Designing a nanobody against GrlR

The target is GrlR, a bacterial negative regulator of type III secretion.

Target sequence: MLKGIYHVHFAANNNNFGEGLVVVDEGHVNGGDYGYLYQGRFDYYGNDIKATIEVKHYNGPPNSVIGPLKEFTLNLSGETTGDRFEIAGGIMNIPNMSIKISGKKVADLFE

Starting nanobody, numbered sequentially along the chain: EVQLVESGGGLVQAGGSLRLSCVASGITDGLGLMAWYRQPPGNERDWVATIAGSYIEYADSVKGRFTVSRDNAKNTLYLQMNSLEPEDTATYYCWDNQNQIWGQGTLVTVSS

Predicted complex (target, then binder):
């Protein structure tokens, strides 16, 4: 199971890219970037994972990697490998948009 | 090649209304996620509204006064602007998110 602080990169099928940080602990995901909060969960199936991530605008212009949206939900699937994960999927209720996300652990959680 | 052409801008008195159009050409699969932006004189381009399927959202400054809509048969995006204020003076741009393309813009001037 993933645990720690992860640096994430996003690539959308509109050729936009972004990055942020997430904290992953006990299947819970909390993080953000300068404009958006990310909150949700990972569900594990061996090395396979599914993610449901709510993304909410909180600061600056609403310029997400998938477009000018204030709030949306990502439904993603993929796999974990050591300190890394690769997930991809779509946006709930928004057709023809997809996103790929890669993550790498950059720190343990403070205890 | 996808192109976007805005029209319907002009000079209007405060409290008045305008309807902007954005006609998309070269679209093969209908309109995807579309947005309106505006650029006030001497300022950055600001987001106004987004429409994608059933998703519709507005910037707080225009919510309740502006309405975005689309006519998929004509590949046309609309912005109905009511209760216009001098602060709404800007060049308005149509944005096609899937193709990452701007229109050329249409100027709206709201006088007091």

All the structures and outcomes here are model predictions, and none has been checked by experiment.

The first variant is Ser54→Thr, in the binder's CDR2. What it does, basically, is leave predicted binding as it was. Serine makes no steady contact with the target, and threonine only grazes the target's Asn93. The extra methyl group seems to find little to rest against, so the starting design remains the baseline.

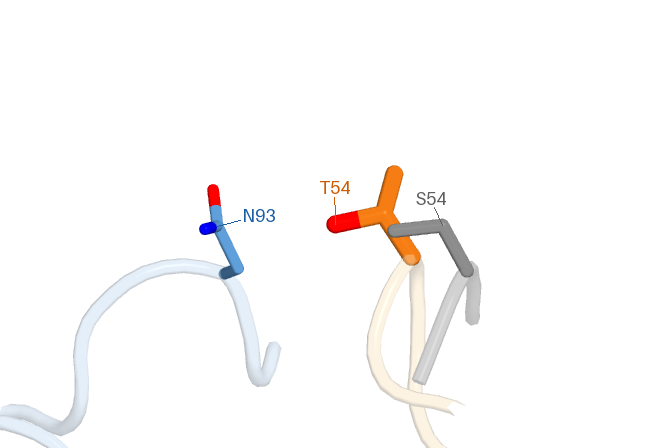
Ser54→Thr beside the target's Asn93, with the old side chain in gray, the new one in orange and target residues in blue. In every panel, a dashed line is a polar contact in that particular model; some don't hold up in repeat predictions, and the text doesn't count them.

With Thr50→Met, also in CDR2, the binder is predicted to hold the target far less firmly. Threonine hydrogen-bonds to the backbone of the target's Pro68, whereas the methionine version cannot be placed on the target with confidence. Methionine is longer and has no hydroxyl, so it probably gives up that bond and crowds the site. Thr50 stays.

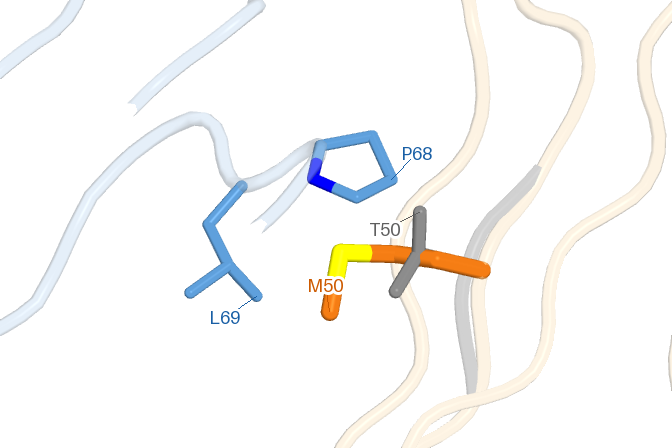
Thr50→Met laid onto the earlier design's pose, with the target's Pro68 and Leu69.

The predicted outcome of Tyr55→Lys, in CDR2, is a large improvement. Tyrosine lies against the target's Leu69 and hydrogen-bonds to the backbone of Lys70. Lysine keeps the Leu69 contact but bonds to the backbone of Glu71 instead. The binder's Thr50 and Glu57 now also reach Leu69, and Glu57 gains its own bond to the Glu71 backbone. A slim, flexible side chain may let this whole stretch settle closer than the ring allows. This becomes the baseline.

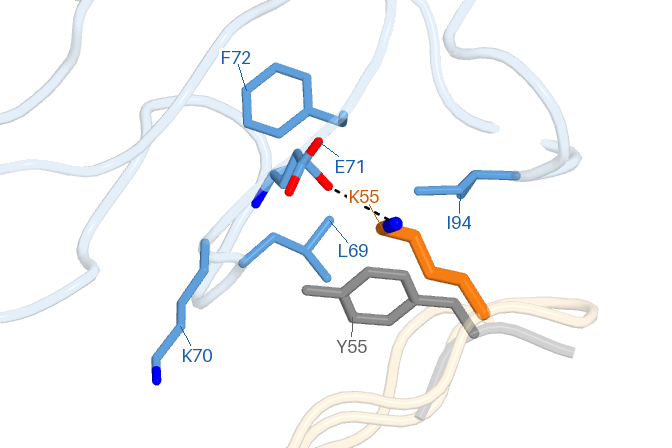
Tyr55→Lys with the target's Leu69, Lys70, Glu71, Phe72 and Ile94.

Set against that baseline, the Leu33→Tyr/Gln100→Lys variant is judged a better binder in the model. In CDR1, Leu33 touches the target's Pro68 and Leu69, while tyrosine spreads across Ile66, Gly67, Pro68, Ile94 and Met97 and hydrogen-bonds to the Ile66 backbone. In CDR3, Gln100 only brushes the target's Asn14 and Asn16, while lysine rests on Asn14 and bonds to Asn16 and the backbones of Asn14 and Asn15.

Elsewhere, the binder's Ser54 gains a backbone-to-backbone bond with the target's Asn93 and its Lys55 reaches Ile94, though its Gln98 loses a bond to the Asn13 backbone. Both swaps look useful, but this variant cannot divide the credit. They go forward together.

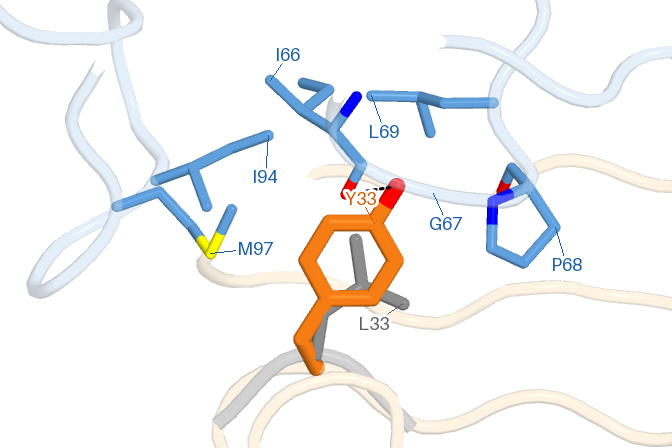
Leu33→Tyr with the target's Ile66, Gly67, Pro68, Leu69, Ile94 and Met97.

Should Gln98→Met be adopted in CDR3, the target is expected to be held more tightly. Glutamine hovers near the target's Asn14, Pro95, Asn96 and Met97 without engaging them. Methionine settles against the target's Met97, and the likely benefit is that a loosely placed polar group gives way to a hydrophobic contact. Met98 joins the baseline.

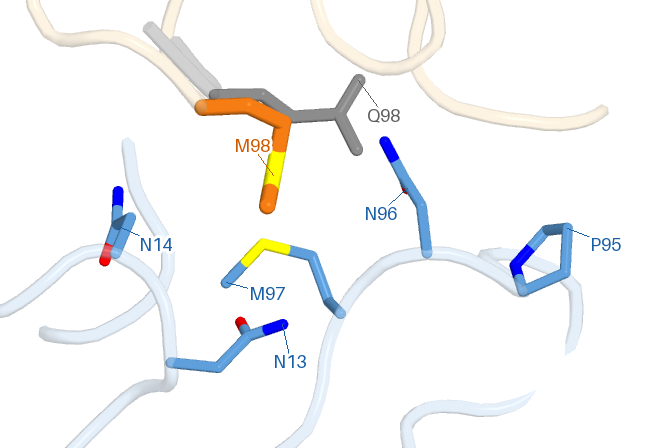
Gln98→Met with the target's Asn13, Asn14, Pro95, Asn96 and Met97.

Gly32→Asn in the binder's CDR1 is predicted to be on par with the baseline. Glycine just skims the target's Asn96, and asparagine adds a hydrogen bond to the backbone of Pro95. Meanwhile the binder's Lys55 slips off the target's Leu69, and its Trp95 comes away from Pro68. The gain and losses may cancel, and Gly32 stays.

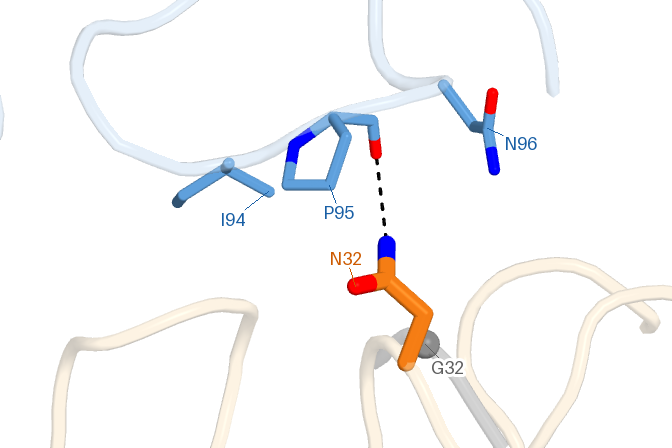
Gly32→Asn with the target's Ile94, Pro95 and Asn96.

What Lys100→Arg does in the model is leave binding about where it is. Arginine still lies against the target's Asn14 and bonds to the Asn15 backbone, but lacks lysine's bonds to Asn16 and the Asn14 backbone. Those particular bonds seem dispensable, with either long, basic side chain suiting this asparagine-rich patch. The baseline keeps lysine.

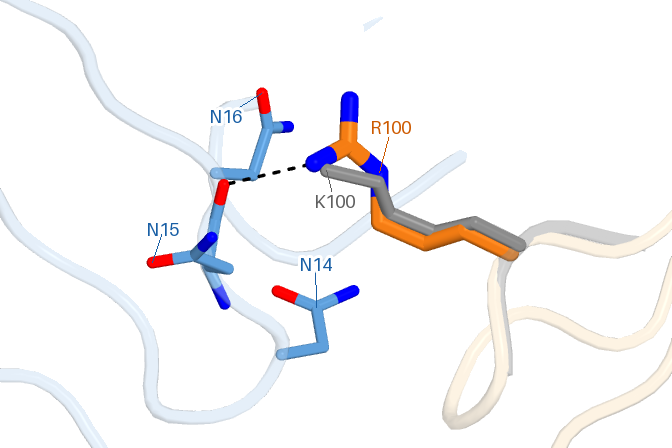
Lys100→Arg with the target's Asn14, Asn15 and Asn16.

With Ala52→Arg/Asn97→Trp, the binder's predicted grip is far weaker. In the baseline, Ala52 in CDR2 sits against the target's Ile94, while Asn97 in CDR3 bonds through its backbone to Asn14 and also bonds to the backbone of Ile66. The variant yields no reliable model of the complex. Both replacements are much bulkier, so crowding is plausible, but either could be responsible. Neither is kept.

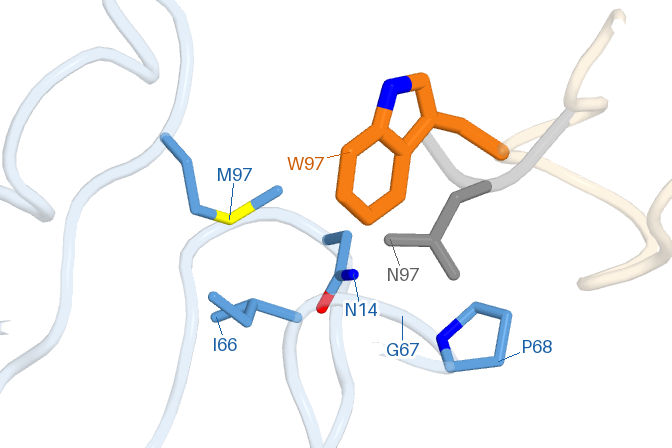
Asn97→Trp with the target's Asn14, Ile66, Gly67, Pro68 and Met97.

For Tyr33→Arg, the computed result is a large loss of binding. Tyrosine covers the mostly nonpolar surface formed by the target's Ile66, Gly67, Pro68, Ile94 and Met97, and with arginine the binder finds no dependable position. Burying a charge there with no acidic partner is probably costly. Tyr33 remains.

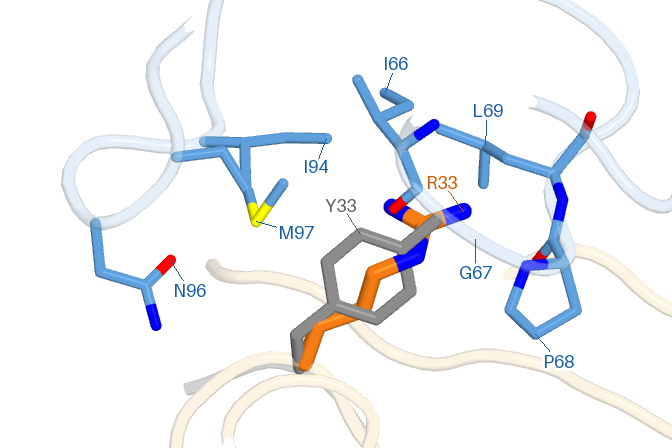
Tyr33→Arg laid onto the earlier design's pose, with target residues including Ile66, Pro68, Ile94 and Met97.

The Tyr33→Phe/Thr50→Tyr variant is predicted to bind far worse than the baseline, and how it would sit on the target is uncertain. Phenylalanine removes the hydroxyl that bonds to the backbone of the target's Ile66. Tyrosine puts a large ring where the binder's small Thr50 fits against Pro68 and Leu69 and bonds to the Pro68 backbone. The earlier methionine result casts suspicion on position 50, though this pair alone cannot settle it. Both swaps are dropped.

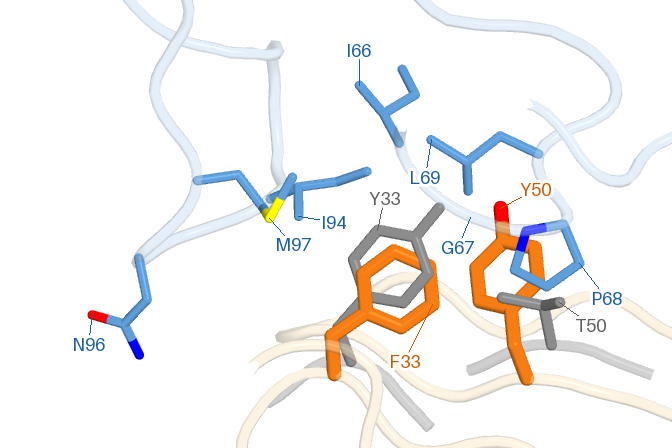
Tyr33→Phe/Thr50→Tyr with target residues including Ile66, Pro68, Leu69 and Ile94.

Should Glu57→Tyr/Asn97→Phe be adopted, the model expects the target to be held far more weakly. Glu57, in CDR2, lies along the target's Leu69 and Lys70 and bonds to the backbones of Lys70 and Glu71, while the binder's Asn97 ties into Asn14 and Ile66. With rings at both positions, no convincing arrangement emerges. Lost hydrogen bonds and extra bulk could each contribute, and neither swap can be singled out. The baseline stands.

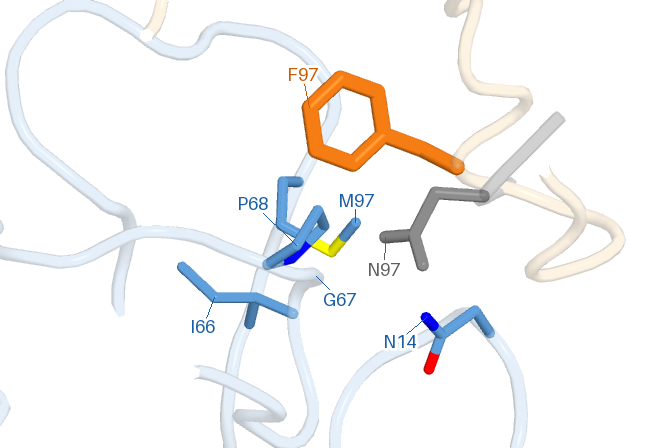
Asn97→Phe with the target's Asn14, Ile66, Gly67, Pro68 and Met97.

Asp29→Asn in CDR1 is likely to bind about as well as the baseline, by prediction. Both side chains only brush the target's Asn96. The position is at the edge of the interface, where removing a negative charge appears to matter little. Asp29 stays.

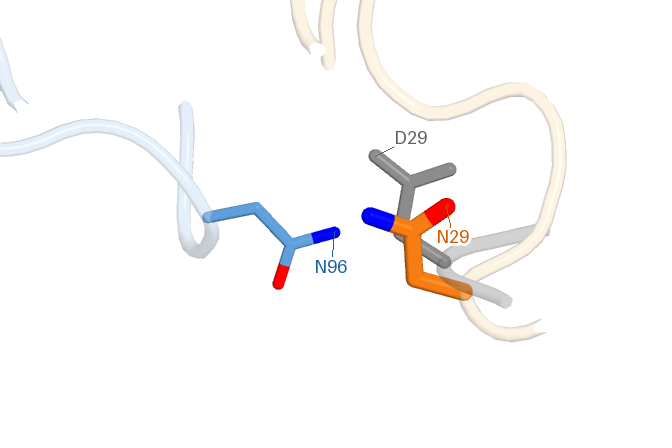
Asp29→Asn beside the target's Asn96.

What Tyr33→His does is reduce predicted binding. Histidine remains near the target's Ile66, Gly67, Pro68, Ile94 and Met97, but tyrosine's close contacts become glancing ones and the bond to Ile66 disappears. The binder's Trp95 also loses touch with Pro68. A smaller, more polar ring seems to fill this site poorly, and it is not adopted.

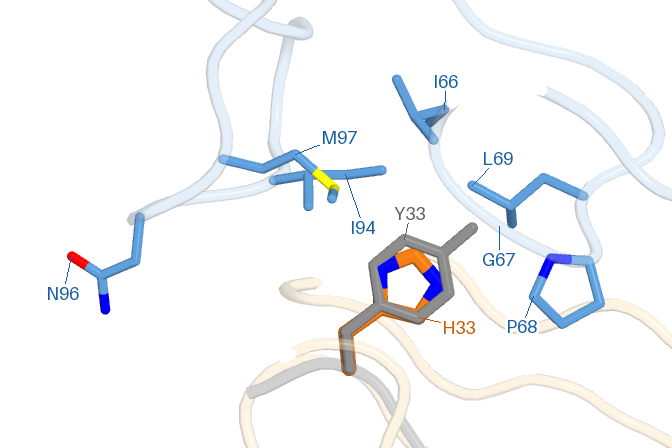
Tyr33→His with target residues including Ile66, Gly67, Pro68, Ile94 and Met97.

With Tyr33→Leu/Ser54→Asp, the modelled binder holds the target less firmly. Leucine reaches only the target's Pro68 and Leu69, as it does in the starting design, and Asp54 merely grazes Asn93 where serine has a backbone bond. The binder's Lys55 loses Ile94 and its Trp95 loses Pro68, although Met98 picks up Asn14. The result fits a preference for a ring at position 33, but the aspartate may share the blame. Neither goes forward.

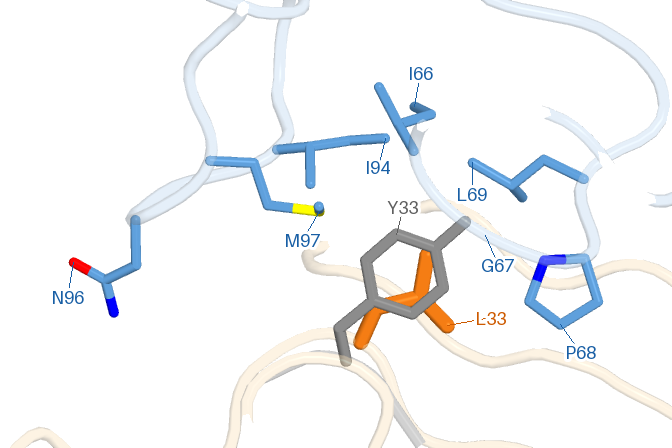
Tyr33→Leu with target residues including Ile66, Pro68, Leu69, Ile94 and Met97.

The expected effect of Tyr33→Trp on engagement of the target is a large loss. Tryptophan covers the same target residues as tyrosine plus Leu69, and the binder's framework Tyr37 gains a hydrogen bond to the target's Asn63. The bond to the Ile66 backbone is gone, but the contacts do not readily explain so steep a drop. The double ring may simply be too large to fit comfortably. Tyrosine is retained.

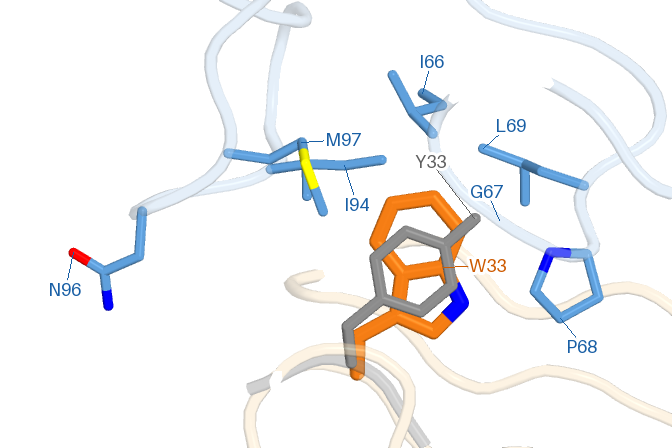
Tyr33→Trp with target residues including Ile66, Pro68, Leu69, Ile94 and Met97.

Compared with the baseline, the Tyr33→Phe variant is judged about equivalent in predicted binding. Phenylalanine lies against the target's Ile66, Gly67, Pro68, Leu69, Ile94 and Met97 and does without the hydrogen bond. Ring size and nonpolar contact therefore seem to count for more than the hydroxyl. This also points to Thr50→Tyr as the main problem in the earlier pair. The baseline keeps Tyr33.

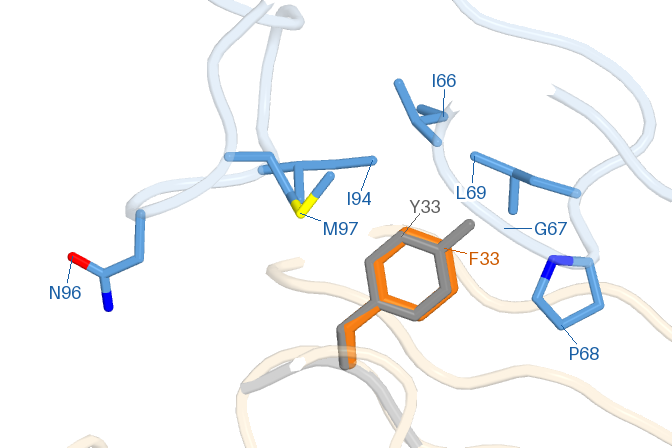
Tyr33→Phe with target residues including Ile66, Gly67, Pro68, Leu69, Ile94 and Met97.

Should Lys55→Asn be adopted, the predicted hold on the target weakens. Lysine runs along the target's Leu69 and Ile94 and bonds to the Glu71 backbone. Asparagine only skims Leu69, Met92, Asn93 and Ile94. It is probably too short to supply both a nonpolar stem and a polar tip that reaches Glu71, so Lys55 stays.

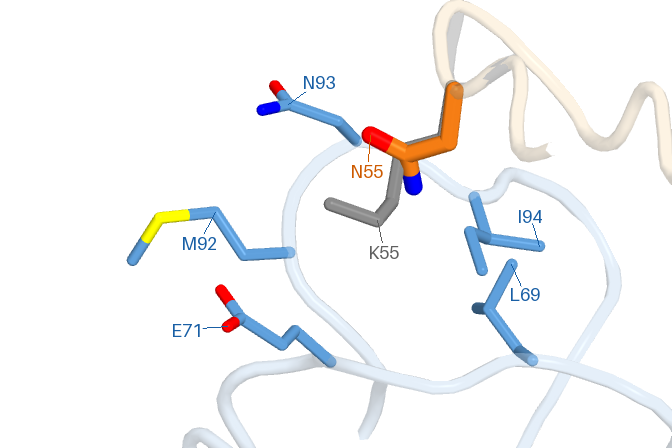
Lys55→Asn with the target's Leu69, Glu71, Met92, Asn93 and Ile94.

Tyr33→Phe/Tyr58→Asn in the binder comes out level with the baseline in the predictions. Phenylalanine again keeps the ring's contacts with the target's Ile66, Gly67, Pro68, Ile94 and Met97 while giving up the hydrogen bond. Position 58, in CDR2, bonds to the target's Lys70 through its own backbone, which asparagine does just as tyrosine does. That likely explains the tolerance, and the baseline is unchanged.

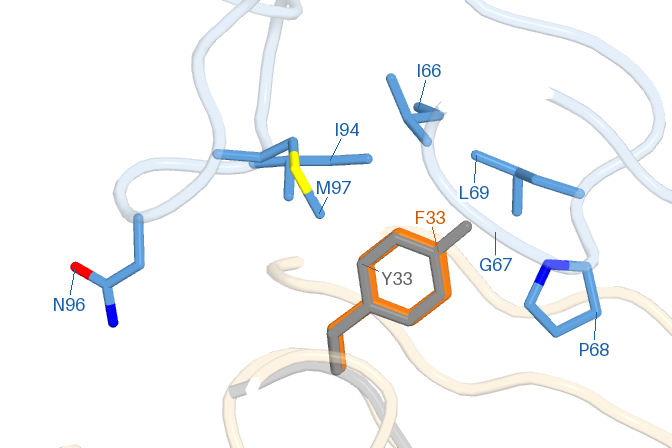
Tyr33→Phe with target residues including Ile66, Gly67, Pro68, Ile94 and Met97.

What Gly32→Asn/Ser54→Thr does, basically, is leave modelled binding unchanged. Asn32 rests on the target's Pro95 and bonds to its backbone, contacts that glycine lacks, and Thr54 preserves serine's backbone bond with Asn93. The binder's Trp95 again comes away from the target's Pro68. The pair offers no more than either swap does alone, and is not carried forward.

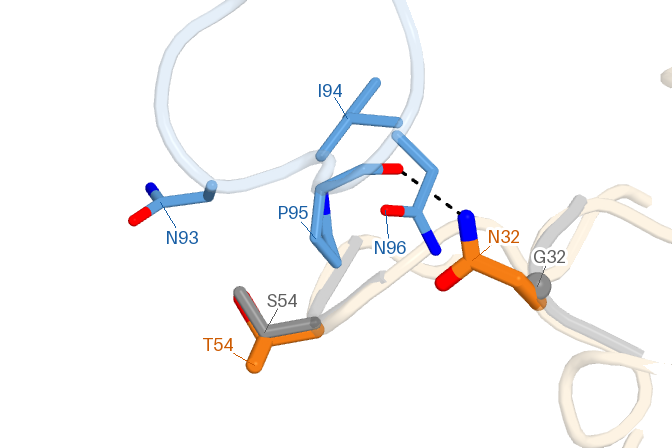
Gly32→Asn/Ser54→Thr with the target's Asn93, Ile94, Pro95 and Asn96.

The best design overall carries Leu33→Tyr/Tyr55→Lys/Gln98→Met/Gln100→Lys. It is predicted to bind far better than the starting nanobody, and its interface is modelled with confidence.

Final sequence: EVQLVESGGGLVQAGGSLRLSCVASGITDGLGYMAWYRQPPGNERDWVATIAGSKIEYADSVKGRFTVSRDNAKNTLYLQMNSLEPEDTATYYCWDNMNKIWGQGTLVTVSS

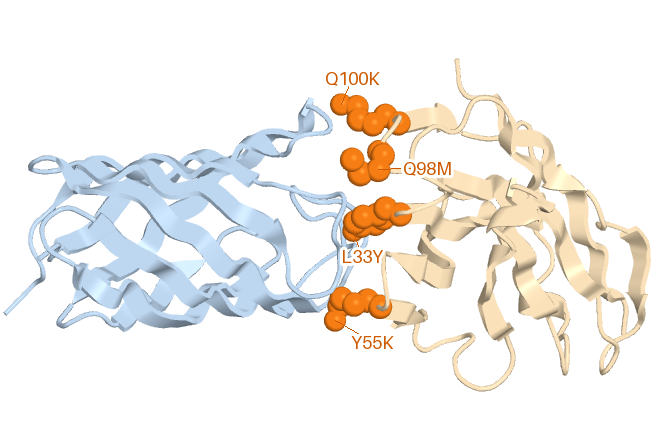
The whole final complex, with the target in pale blue, the binder in pale orange and the side chains that differ from the start as orange spheres.

The predictions favor a binder that wraps the target's loop from Ile66 to Lys70, covering its nonpolar side chains and hydrogen-bonding to its backbone. At binder position 33 they favor tyrosine or phenylalanine, bridging that loop and the target's Ile94 and Met97. At 50 they favor the small, hydroxyl-bearing threonine, and at 55 lysine, slim enough to lie along Leu69 and long enough to reach Glu71. In CDR3, methionine suits position 98 beside the target's Met97, and lysine or arginine suits position 100 at the asparagine patch.

The binder's Tyr37, Trp47 and Trp95 surround the target's Pro68, and its Asp60 forms a salt bridge with the target's Lys70, although the binder's Lys63 puts a like charge nearby. None of these is varied here. Binder positions 29, 32, 54 and 58 tolerate the modest polar swaps Asp29→Asn, Gly32→Asn, Ser54→Thr and Tyr58→Asn without predicted gain.

The predictions disfavor arginine, histidine or tryptophan at 33, larger side chains at 50, and either tyrosine or asparagine at 55. Bulky replacements for Ala52, Glu57 and Asn97 also look risky, though they appear only in pairs. On this target, the models favor side chains that fit the space over ones that merely add contacts.